The target was an AlpA family transcriptional regulator from Vibrio, with the sequence: MFTKHQISEILSISEGTIAKLPNFPEKIDSPYLSNLVLYKKDDVFTWLCNVINTREGCKHYQGEIEKERVIRLSELTGILNVSKSHIYAQIEKSNLPRPIKLGKRASGWLLSEINDTLLQSGLDEIA

The starting nanobody, numbered sequentially along its chain, was: EVQLVESGGGVVQPGGSLRLSCVASRIGYRLSVMAWYRQTPGNQRDWLATISSSGITFYADSVKGRFTVSRDNAKNTVYLQMNSLRPEDTALYYCRDELRGYWGQGTLVTVSS

Structure prediction before any mutation:
Amino acid sequence: MFTKHQISEILSISEGTIAKLPNFPEKIDSPYLSNLVLYKKDDVFTWLCNVINTREGCKHYQGEIEKERVIRLSELTGILNVSKSHIYAQIEKSNLPRPIKLGKRASGWLLSEINDTLLQSGLDEIA
Amino acid sequence: EVQLVESGGGVVQPGGSLRLSCVASRIGYRLSVMAWYRQTPGNQRDWLATISSSGITFYADSVKGRFTVSRDNAKNTVYLQMNSLRPEDTALYYCRDELRGYWGQGTLVTVSS
Repeated sequence: MFTKHQISEILSISEGTIAKLPNFPEKIDSPYLSNLVLYKKDDVFTWLCNVINTREGCKHYQGEIEKERVIRLSELTGILNVSKSHIYAQIEKSNLPRPIKLGKRASGWLLSEINDTLLQSGLDEIA
Repeated sequence: EVQLVESGGGVVQPGGSLRLSCVASRIGYRLSVMAWYRQTPGNQRDWLATISSSGITFYADSVKGRFTVSRDNAKNTVYLQMNSLRPEDTALYYCRDELRGYWGQGTLVTVSS
């Protein structure tokens, strides 16, 4: 089971954004834990696989979905110590994959994709 | 560790149907988030469909309406029902455990007149 907080950490979004994600799995309400909103892990991962695999022009996913997290643009600029404009230029040059789109204003990259990019550039992986 | 085993591939005429099955080799291993992929020579594996342990499904646009992923949890088996087959569906078909990254060895489907 995932809590809303755990999902927000994996996807790098606010808890309030979860309810706005297209086709996101239904919550599970517990009569014994009435203040606790839960989601089945397998359903959340199935949804995330769909988001990844429907991304236009990308290679289909071959990683371990349980080990992924989403890195948003602001975090990525900090990791790479570059501007947002530089990142967009790298996407246009096909040096960085297009971000996955979680929802209207929620997009980012998989940890594995960023680590692959760093390794190809001779840089250390991130956690 | 765990080997996934696909079966049900074969030769079929255009417009025909096949049902693929996927099981795990290890007794006691429970199938979880499972997906089907296919591959033609010289190309990357294409995603077709994913099914959760609770039966939530998603499909690639290329197979919606023709292919149905399903599961029988009592038999610990995942299926791909393929209808209205076309020559372009000729490929090696794989199941995959999306949580752990295990692949099967594949089962060949040939659609030819």

All structures and binding effects described here were predicted by computation, and none was measured.

The first mutant carried E98N in CDR3 and, in short, was predicted to bind better. Like the glutamate, Asn98 lay against target Cys49 and shared a main-chain hydrogen bond with Ile65. In the framework, Trp103 gained contact with target Gln62, while binder Trp47 lost target Thr54. Removing a charge beside cysteine may have helped, although the contacts did not establish this. The mutant became the current lead.

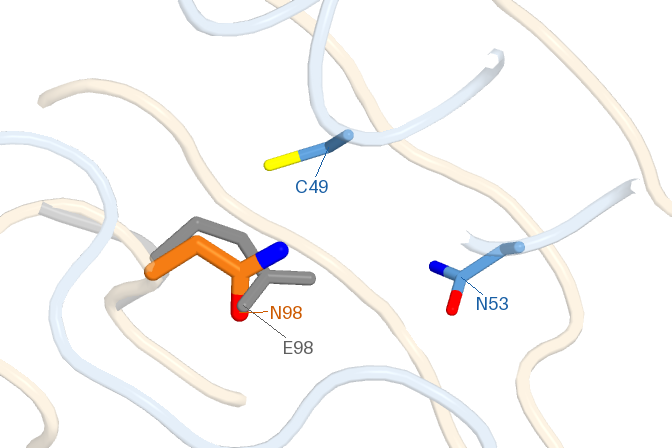
E98N beside target Cys49 and Asn53, with the old side chain in gray, the new one in orange and target residues in blue. Throughout, dashed lines are the polar contacts of just the one model drawn; only those that persist from model to model count as bonds in the text.

In simulations of the complex, the mutant combining S52K, I56K, R96T and L99H was predicted to bind far less favorably than the current lead. Lys52 formed salt bridges with target Asp42 and Asp43 but approached the like-charged Lys40, and His99 hydrogen-bonded to target Thr46 and Ile65. The binder shifted, with Lys56 no longer resting on target Asp43 and Thr96 lacking the arginine's bonds to target Gln62 and Gly63. The new polar contacts apparently could not offset these losses.

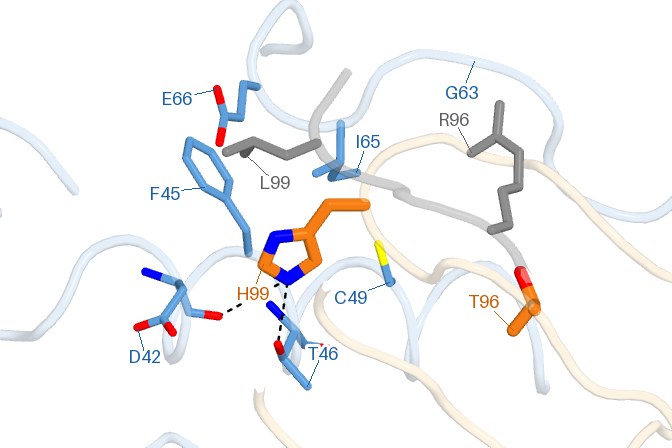
L99H and R96T among target residues including Phe45, Thr46, Gly63 and Ile65.

After I51L, S52R and N98S, the binder was expected to bind much more loosely, and no reliable complex emerged. In the current lead, Ser52 of CDR2 fitted against target Asp42, Asp43 and Thr46 and hydrogen-bonded to Asp43. Arginine may have been too large for this space despite its complementary charge, though its effect was not isolated.

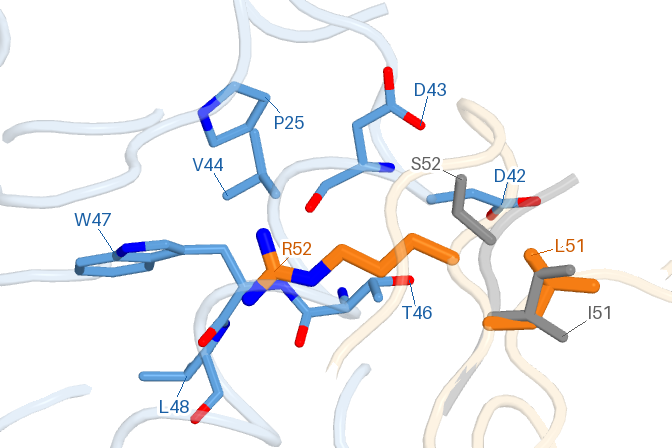
S52R and I51L laid onto the current lead's pose, near target Asp42, Asp43 and Thr46.

For F58L, the prediction was much worse binding, with no dependable placement on the target. Phe58 in CDR2 had rested against target Asn23, Thr46, Trp47 and Asn50. Since leucine is also hydrophobic, the result suggested that this patch required the breadth and flatness of an aromatic ring.

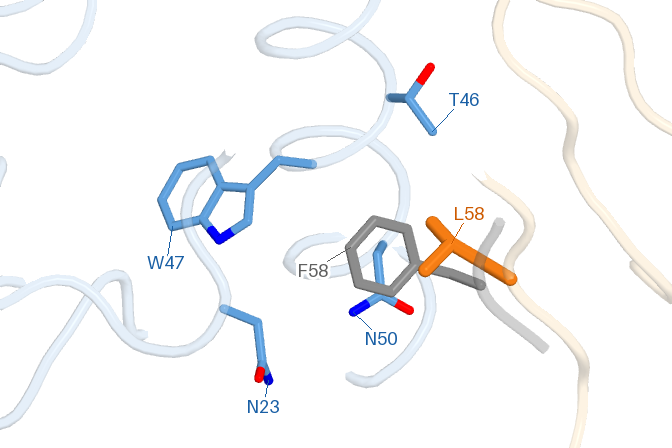
F58L with target Asn23, Thr46, Trp47 and Asn50.

When modelled with the target, the S54T, F58D and L99I mutant bound far less favorably than the current lead, and its orientation was uncertain. Replacing the ring at position 58 with a small acid was a plausible cause, given F58L. However, branching close to the backbone could also have disturbed the bond from Ser54 to target Asp43, or the fit of Leu99 against target Phe45 and Glu66.

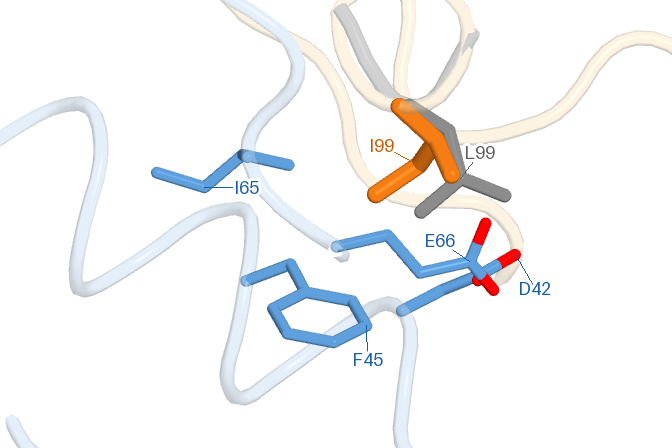
L99I superimposed on the current lead's pose, near target Phe45, Ile65 and Glu66.

With S32R, T50S, I51Q and N98M, the binder was predicted to bind more tightly. In CDR1, Ser32 had scarcely reached target Asp42, whereas the longer, positive Arg32 formed a salt bridge with it. Met98 kept the asparagine's contacts and added target Tyr61. Ser50 touched target Thr46 more lightly than threonine had, and position 51 remained peripheral. The salt bridge offered the simplest explanation, but no mutation could be credited alone. All four were carried forward.

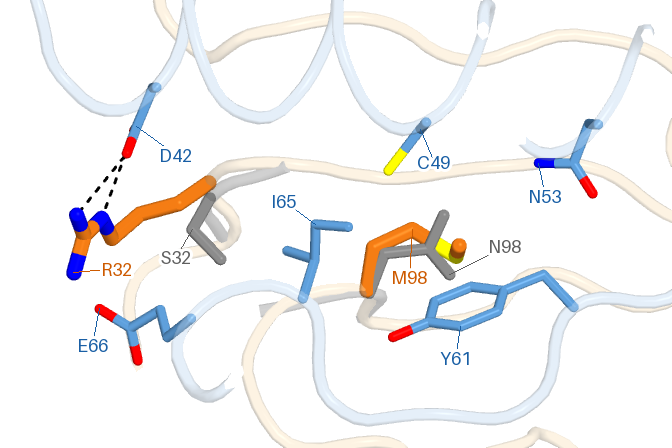
N98M and S32R with target residues including Asp42, Cys49 and Tyr61.

The reversion Q51I, in brief, was predicted to leave binding about the same. Either side chain only grazed target Thr46, which may explain why polar and hydrophobic residues served about equally well despite small contact changes elsewhere. The current lead kept Gln51.

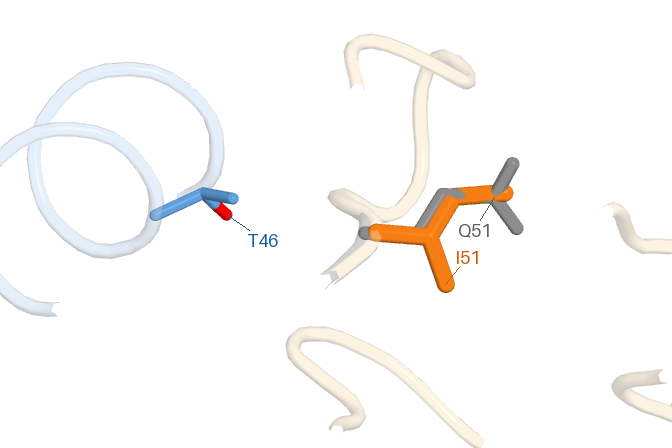
Q51I beside target Thr46.

In the modelled complex, the S50R, S52D and L99F mutant bound far less favorably than the current lead and could not be positioned reliably. Asp52 would have put a negative charge beside target Asp42 and Asp43, where serine had supplied a hydrogen bond. The larger residues at binder positions 50 and 99 may also have crowded the target's helix.

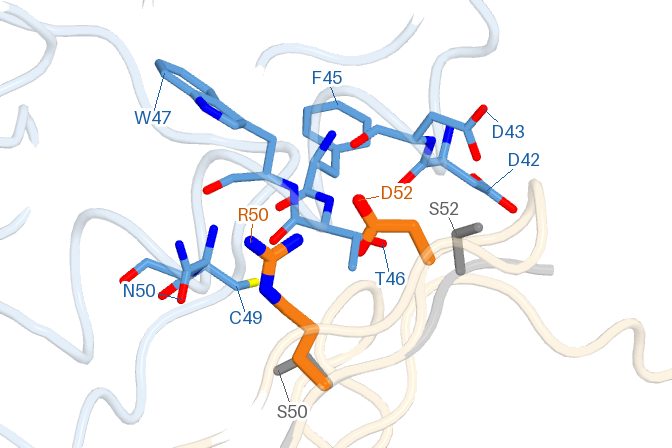
S52D and S50R laid onto the current lead's pose, near target Asp42, Asp43, Thr46 and Cys49.

After S50P, S54D, I56N and F58Y, the binder was expected to bind more loosely. Several new contacts nevertheless appeared: Pro50 pressed against target Thr46 and Cys49, Asn56 hydrogen-bonded to target Asp43, and Tyr58 bonded to the backbone of target Asn23. Asp54 gained a salt bridge with target Lys40 but exchanged the serine's bond to Asp43 for a close approach of like charges. That repulsion, or backbone strain from proline, may have outweighed the gains.

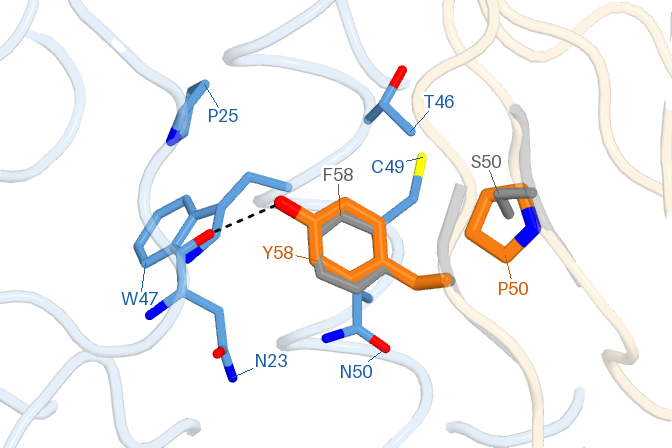
F58Y and S50P with target Asn23, Thr46, Trp47, Cys49 and Asn50.

For F58Y alone, the prediction was essentially unchanged binding. Tyrosine preserved the ring's contacts with target Thr46, Trp47 and Asn50, and its hydrogen bond to the Asn23 backbone brought no evident benefit. This supported the importance of the ring and pointed to the other mutations as the source of the preceding decline. Phe58 was retained.

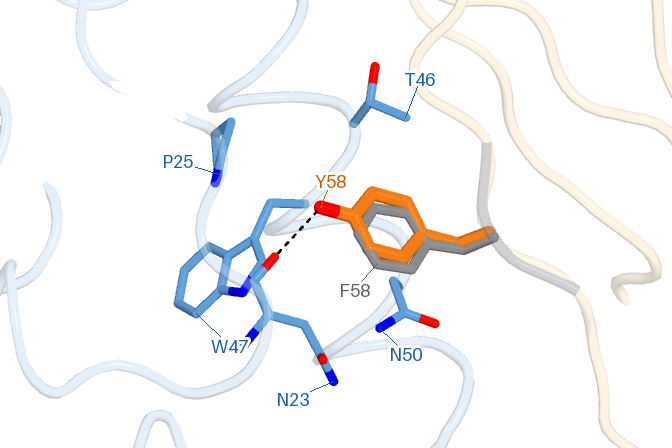
F58Y beside target Asn23, Thr46, Trp47 and Asn50.

Simulations predicted that the V33I, S50R and S53R mutant would bind far less favorably than the current lead, without a trustworthy arrangement of the complex. Val33 had lain against target Asp42 and Thr46, and Ser53 had hydrogen-bonded to Asp42. Arginines in place of small serines may have overfilled this region, even with acidic partners nearby.

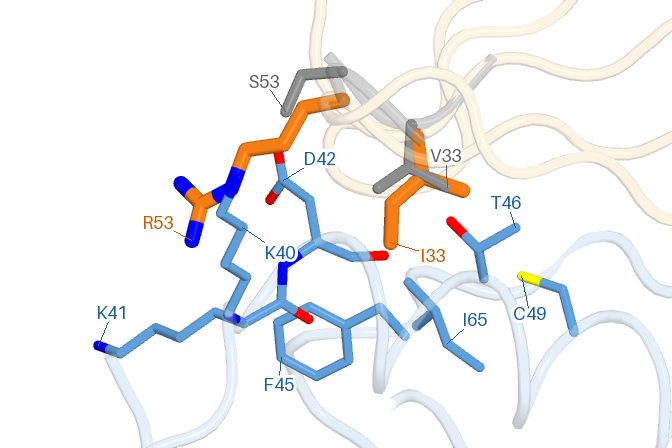
V33I and S53R overlaid on the current lead's pose, near target Lys40, Asp42, Phe45 and Thr46.

Following S52Y, S54H and L99Y, the binder was expected to hold the target much more loosely, and its position was unresolved. Each mutation introduced a ring where a smaller residue had fitted. Ser52 and Ser54 had both hydrogen-bonded to target Asp43, so crowding there was a reasonable inference, although Tyr99 could also have contributed.

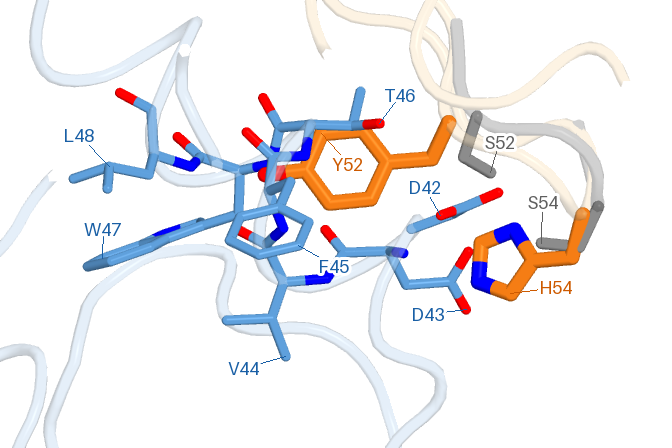
S52Y and S54H laid onto the current lead's pose, near target Asp42, Asp43 and Thr46.

The predicted result of R32S, S52D and S53N was much worse binding. No credible complex was obtained, but the earlier contacts suggested an electrostatic cause. The mutant removed the arginine that paired with target Asp42, altered a serine bonded to the same residue, and added an acid facing both Asp42 and Asp43.

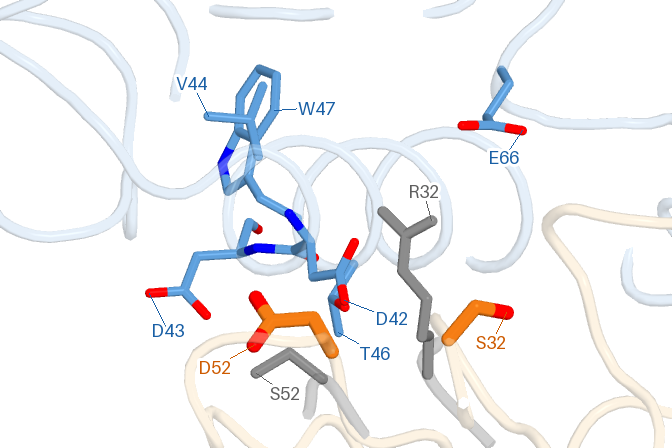
S52D and R32S superimposed on the current lead's pose, near target Asp42, Asp43 and Glu66.

In simulations, the Q51I, S54N and M98N mutant was predicted to bind more favorably than the current lead. Asn54 kept the hydrogen bond to target Asp43 and, being longer than serine yet uncharged, also lay against Lys40 and Asp43. Asn98 gave up the methionine's contact with target Tyr61, while contact with target His60 passed from binder Tyr37 and Gln44 to Trp47. Because Q51I alone had been neutral, the gain probably arose at position 54, 98 or both. This mutant became the current lead.

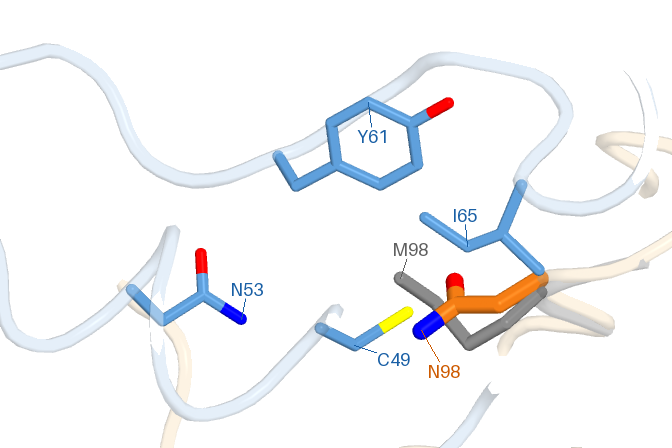
M98N with target Cys49, Asn53, Tyr61 and Ile65.

After R96F in CDR3, the binder was expected to bind as before. Arg96 had hydrogen-bonded to the backbone of target Gln62 and Gly63 while lying along Gln62. Phenylalanine kept only the packing, which suggested that those bonds were dispensable if a large side chain still covered the loop. Arg96 was kept.

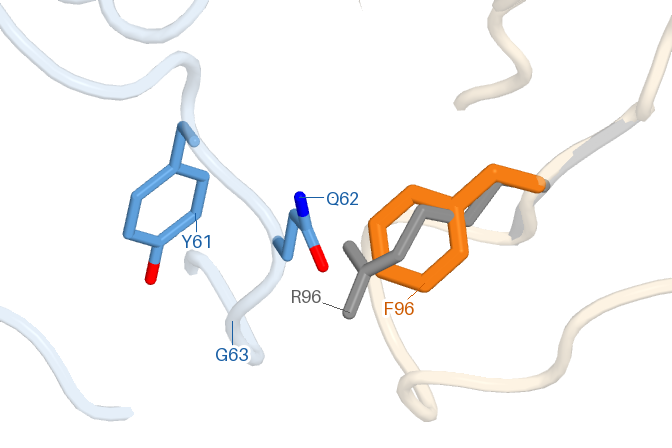
R96F beside target Tyr61, Gln62 and Gly63.

For V33I, N54G and G101A together, the prediction was worse binding. Ile33 met the same target residues as valine, and Ala101 only brushed the target loop, but Gly54 lost the asparagine's hydrogen bond and packing around target Asp43 and Lys40. Leu99 also lost target Phe45, although Arg32 gained a salt bridge with target Glu66. Either loss could have contributed to the decline.

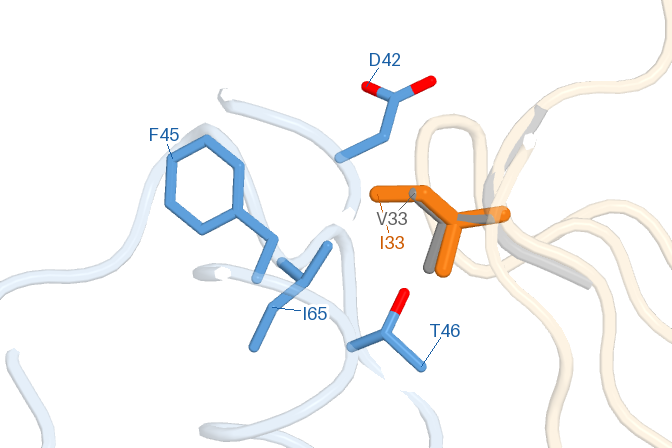
V33I with target Asp42, Phe45, Thr46 and Ile65.

Modelled with the target, the R96T mutant bound far less favorably than the current lead and had no well-defined binding mode. Since phenylalanine had been tolerated, the missing hydrogen bonds were an insufficient explanation. More probably, the short, branched threonine could not reach target Gln62. The same mutation may therefore have hurt the earlier mutant that contained it.

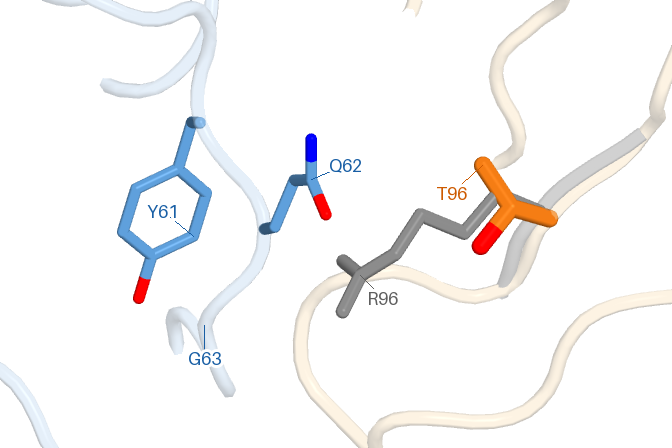
R96T laid onto the current lead's pose, beside target Tyr61, Gln62 and Gly63.

With S50I, S52K, N54D and R96E, the binder was predicted to bind much more loosely, and the complex was too uncertain to interpret. Earlier mutants suggested several possible causes: bulk at binder position 52, an acid at 54 beside target Asp43, and a shorter side chain at 96. Their effects could not be separated from each other or from S50I.

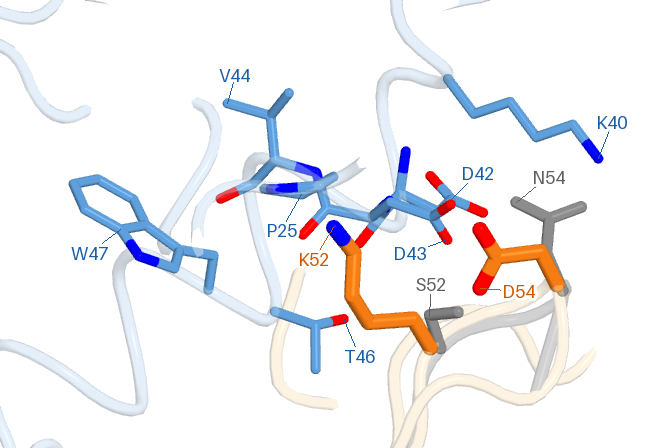
S52K and N54D overlaid on the current lead's pose, near target Lys40, Asp42 and Asp43.

The R32Q, S50Q and S53D mutant, in short, was expected to bind much worse, with no reliable fit to the target. Neutral Gln32 could not preserve the salt bridge with target Asp42, and Asp53 would have set a like charge against that residue. Gln50 also added bulk near target Thr46.

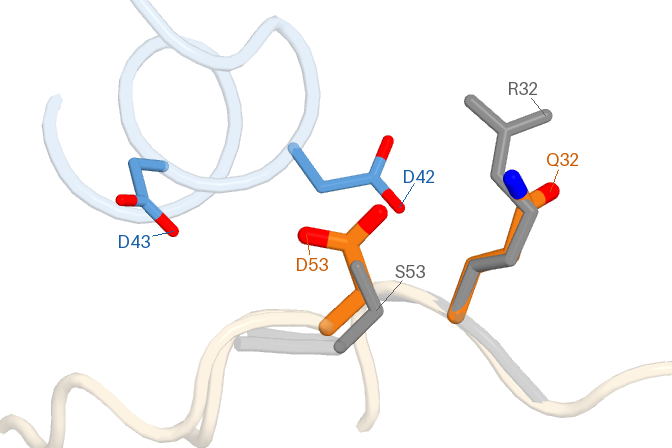
R32Q and S53D laid onto the current lead's pose, near target Asp42 and Asp43.

The best design overall was the one produced by Q51I, S54N and M98N. It differed from the start by S32R, T50S, S54N and E98N, and was predicted to bind far better, through a confidently modelled interface. Its sequence was: EVQLVESGGGVVQPGGSLRLSCVASRIGYRLRVMAWYRQTPGNQRDWLASISSNGITFYADSVKGRFTVSRDNAKNTVYLQMNSLRPEDTALYYCRDNLRGYWGQGTLVTVSS

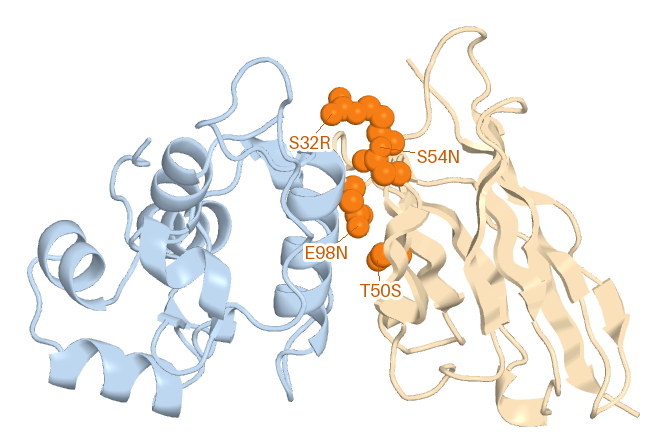
The final complex, with the target in pale blue, the binder in pale orange and side chains that differ from the start as orange spheres.

Taken together, the predictions favored a binder that met target Asp42 and Asp43 with a long, positive arginine at position 32 and compact, neutral hydrogen-bonding residues in CDR2, namely Ser52, Ser53 and Asn54. These preferences came from combined mutations and were correspondingly tentative. Single mutations gave firmer support to an aromatic ring at binder position 58, over target Thr46, Trp47 and Asn50, and to a large residue at 96, arginine or phenylalanine, against target Gln62. They also favored asparagine over glutamate at 98, whose backbone paired with target Ile65. Binder Val33 and Leu99 supplied hydrophobic contact with target Phe45, while position 51 accepted either glutamine or isoleucine.

The predictions disfavored leucine at binder position 58 and threonine at 96, as well as every combination that placed an acid or a bulky residue at 52 to 54, or a large residue at 50. Near the target's aspartates, complementary charge appeared useful only where the side chain also had room to fit.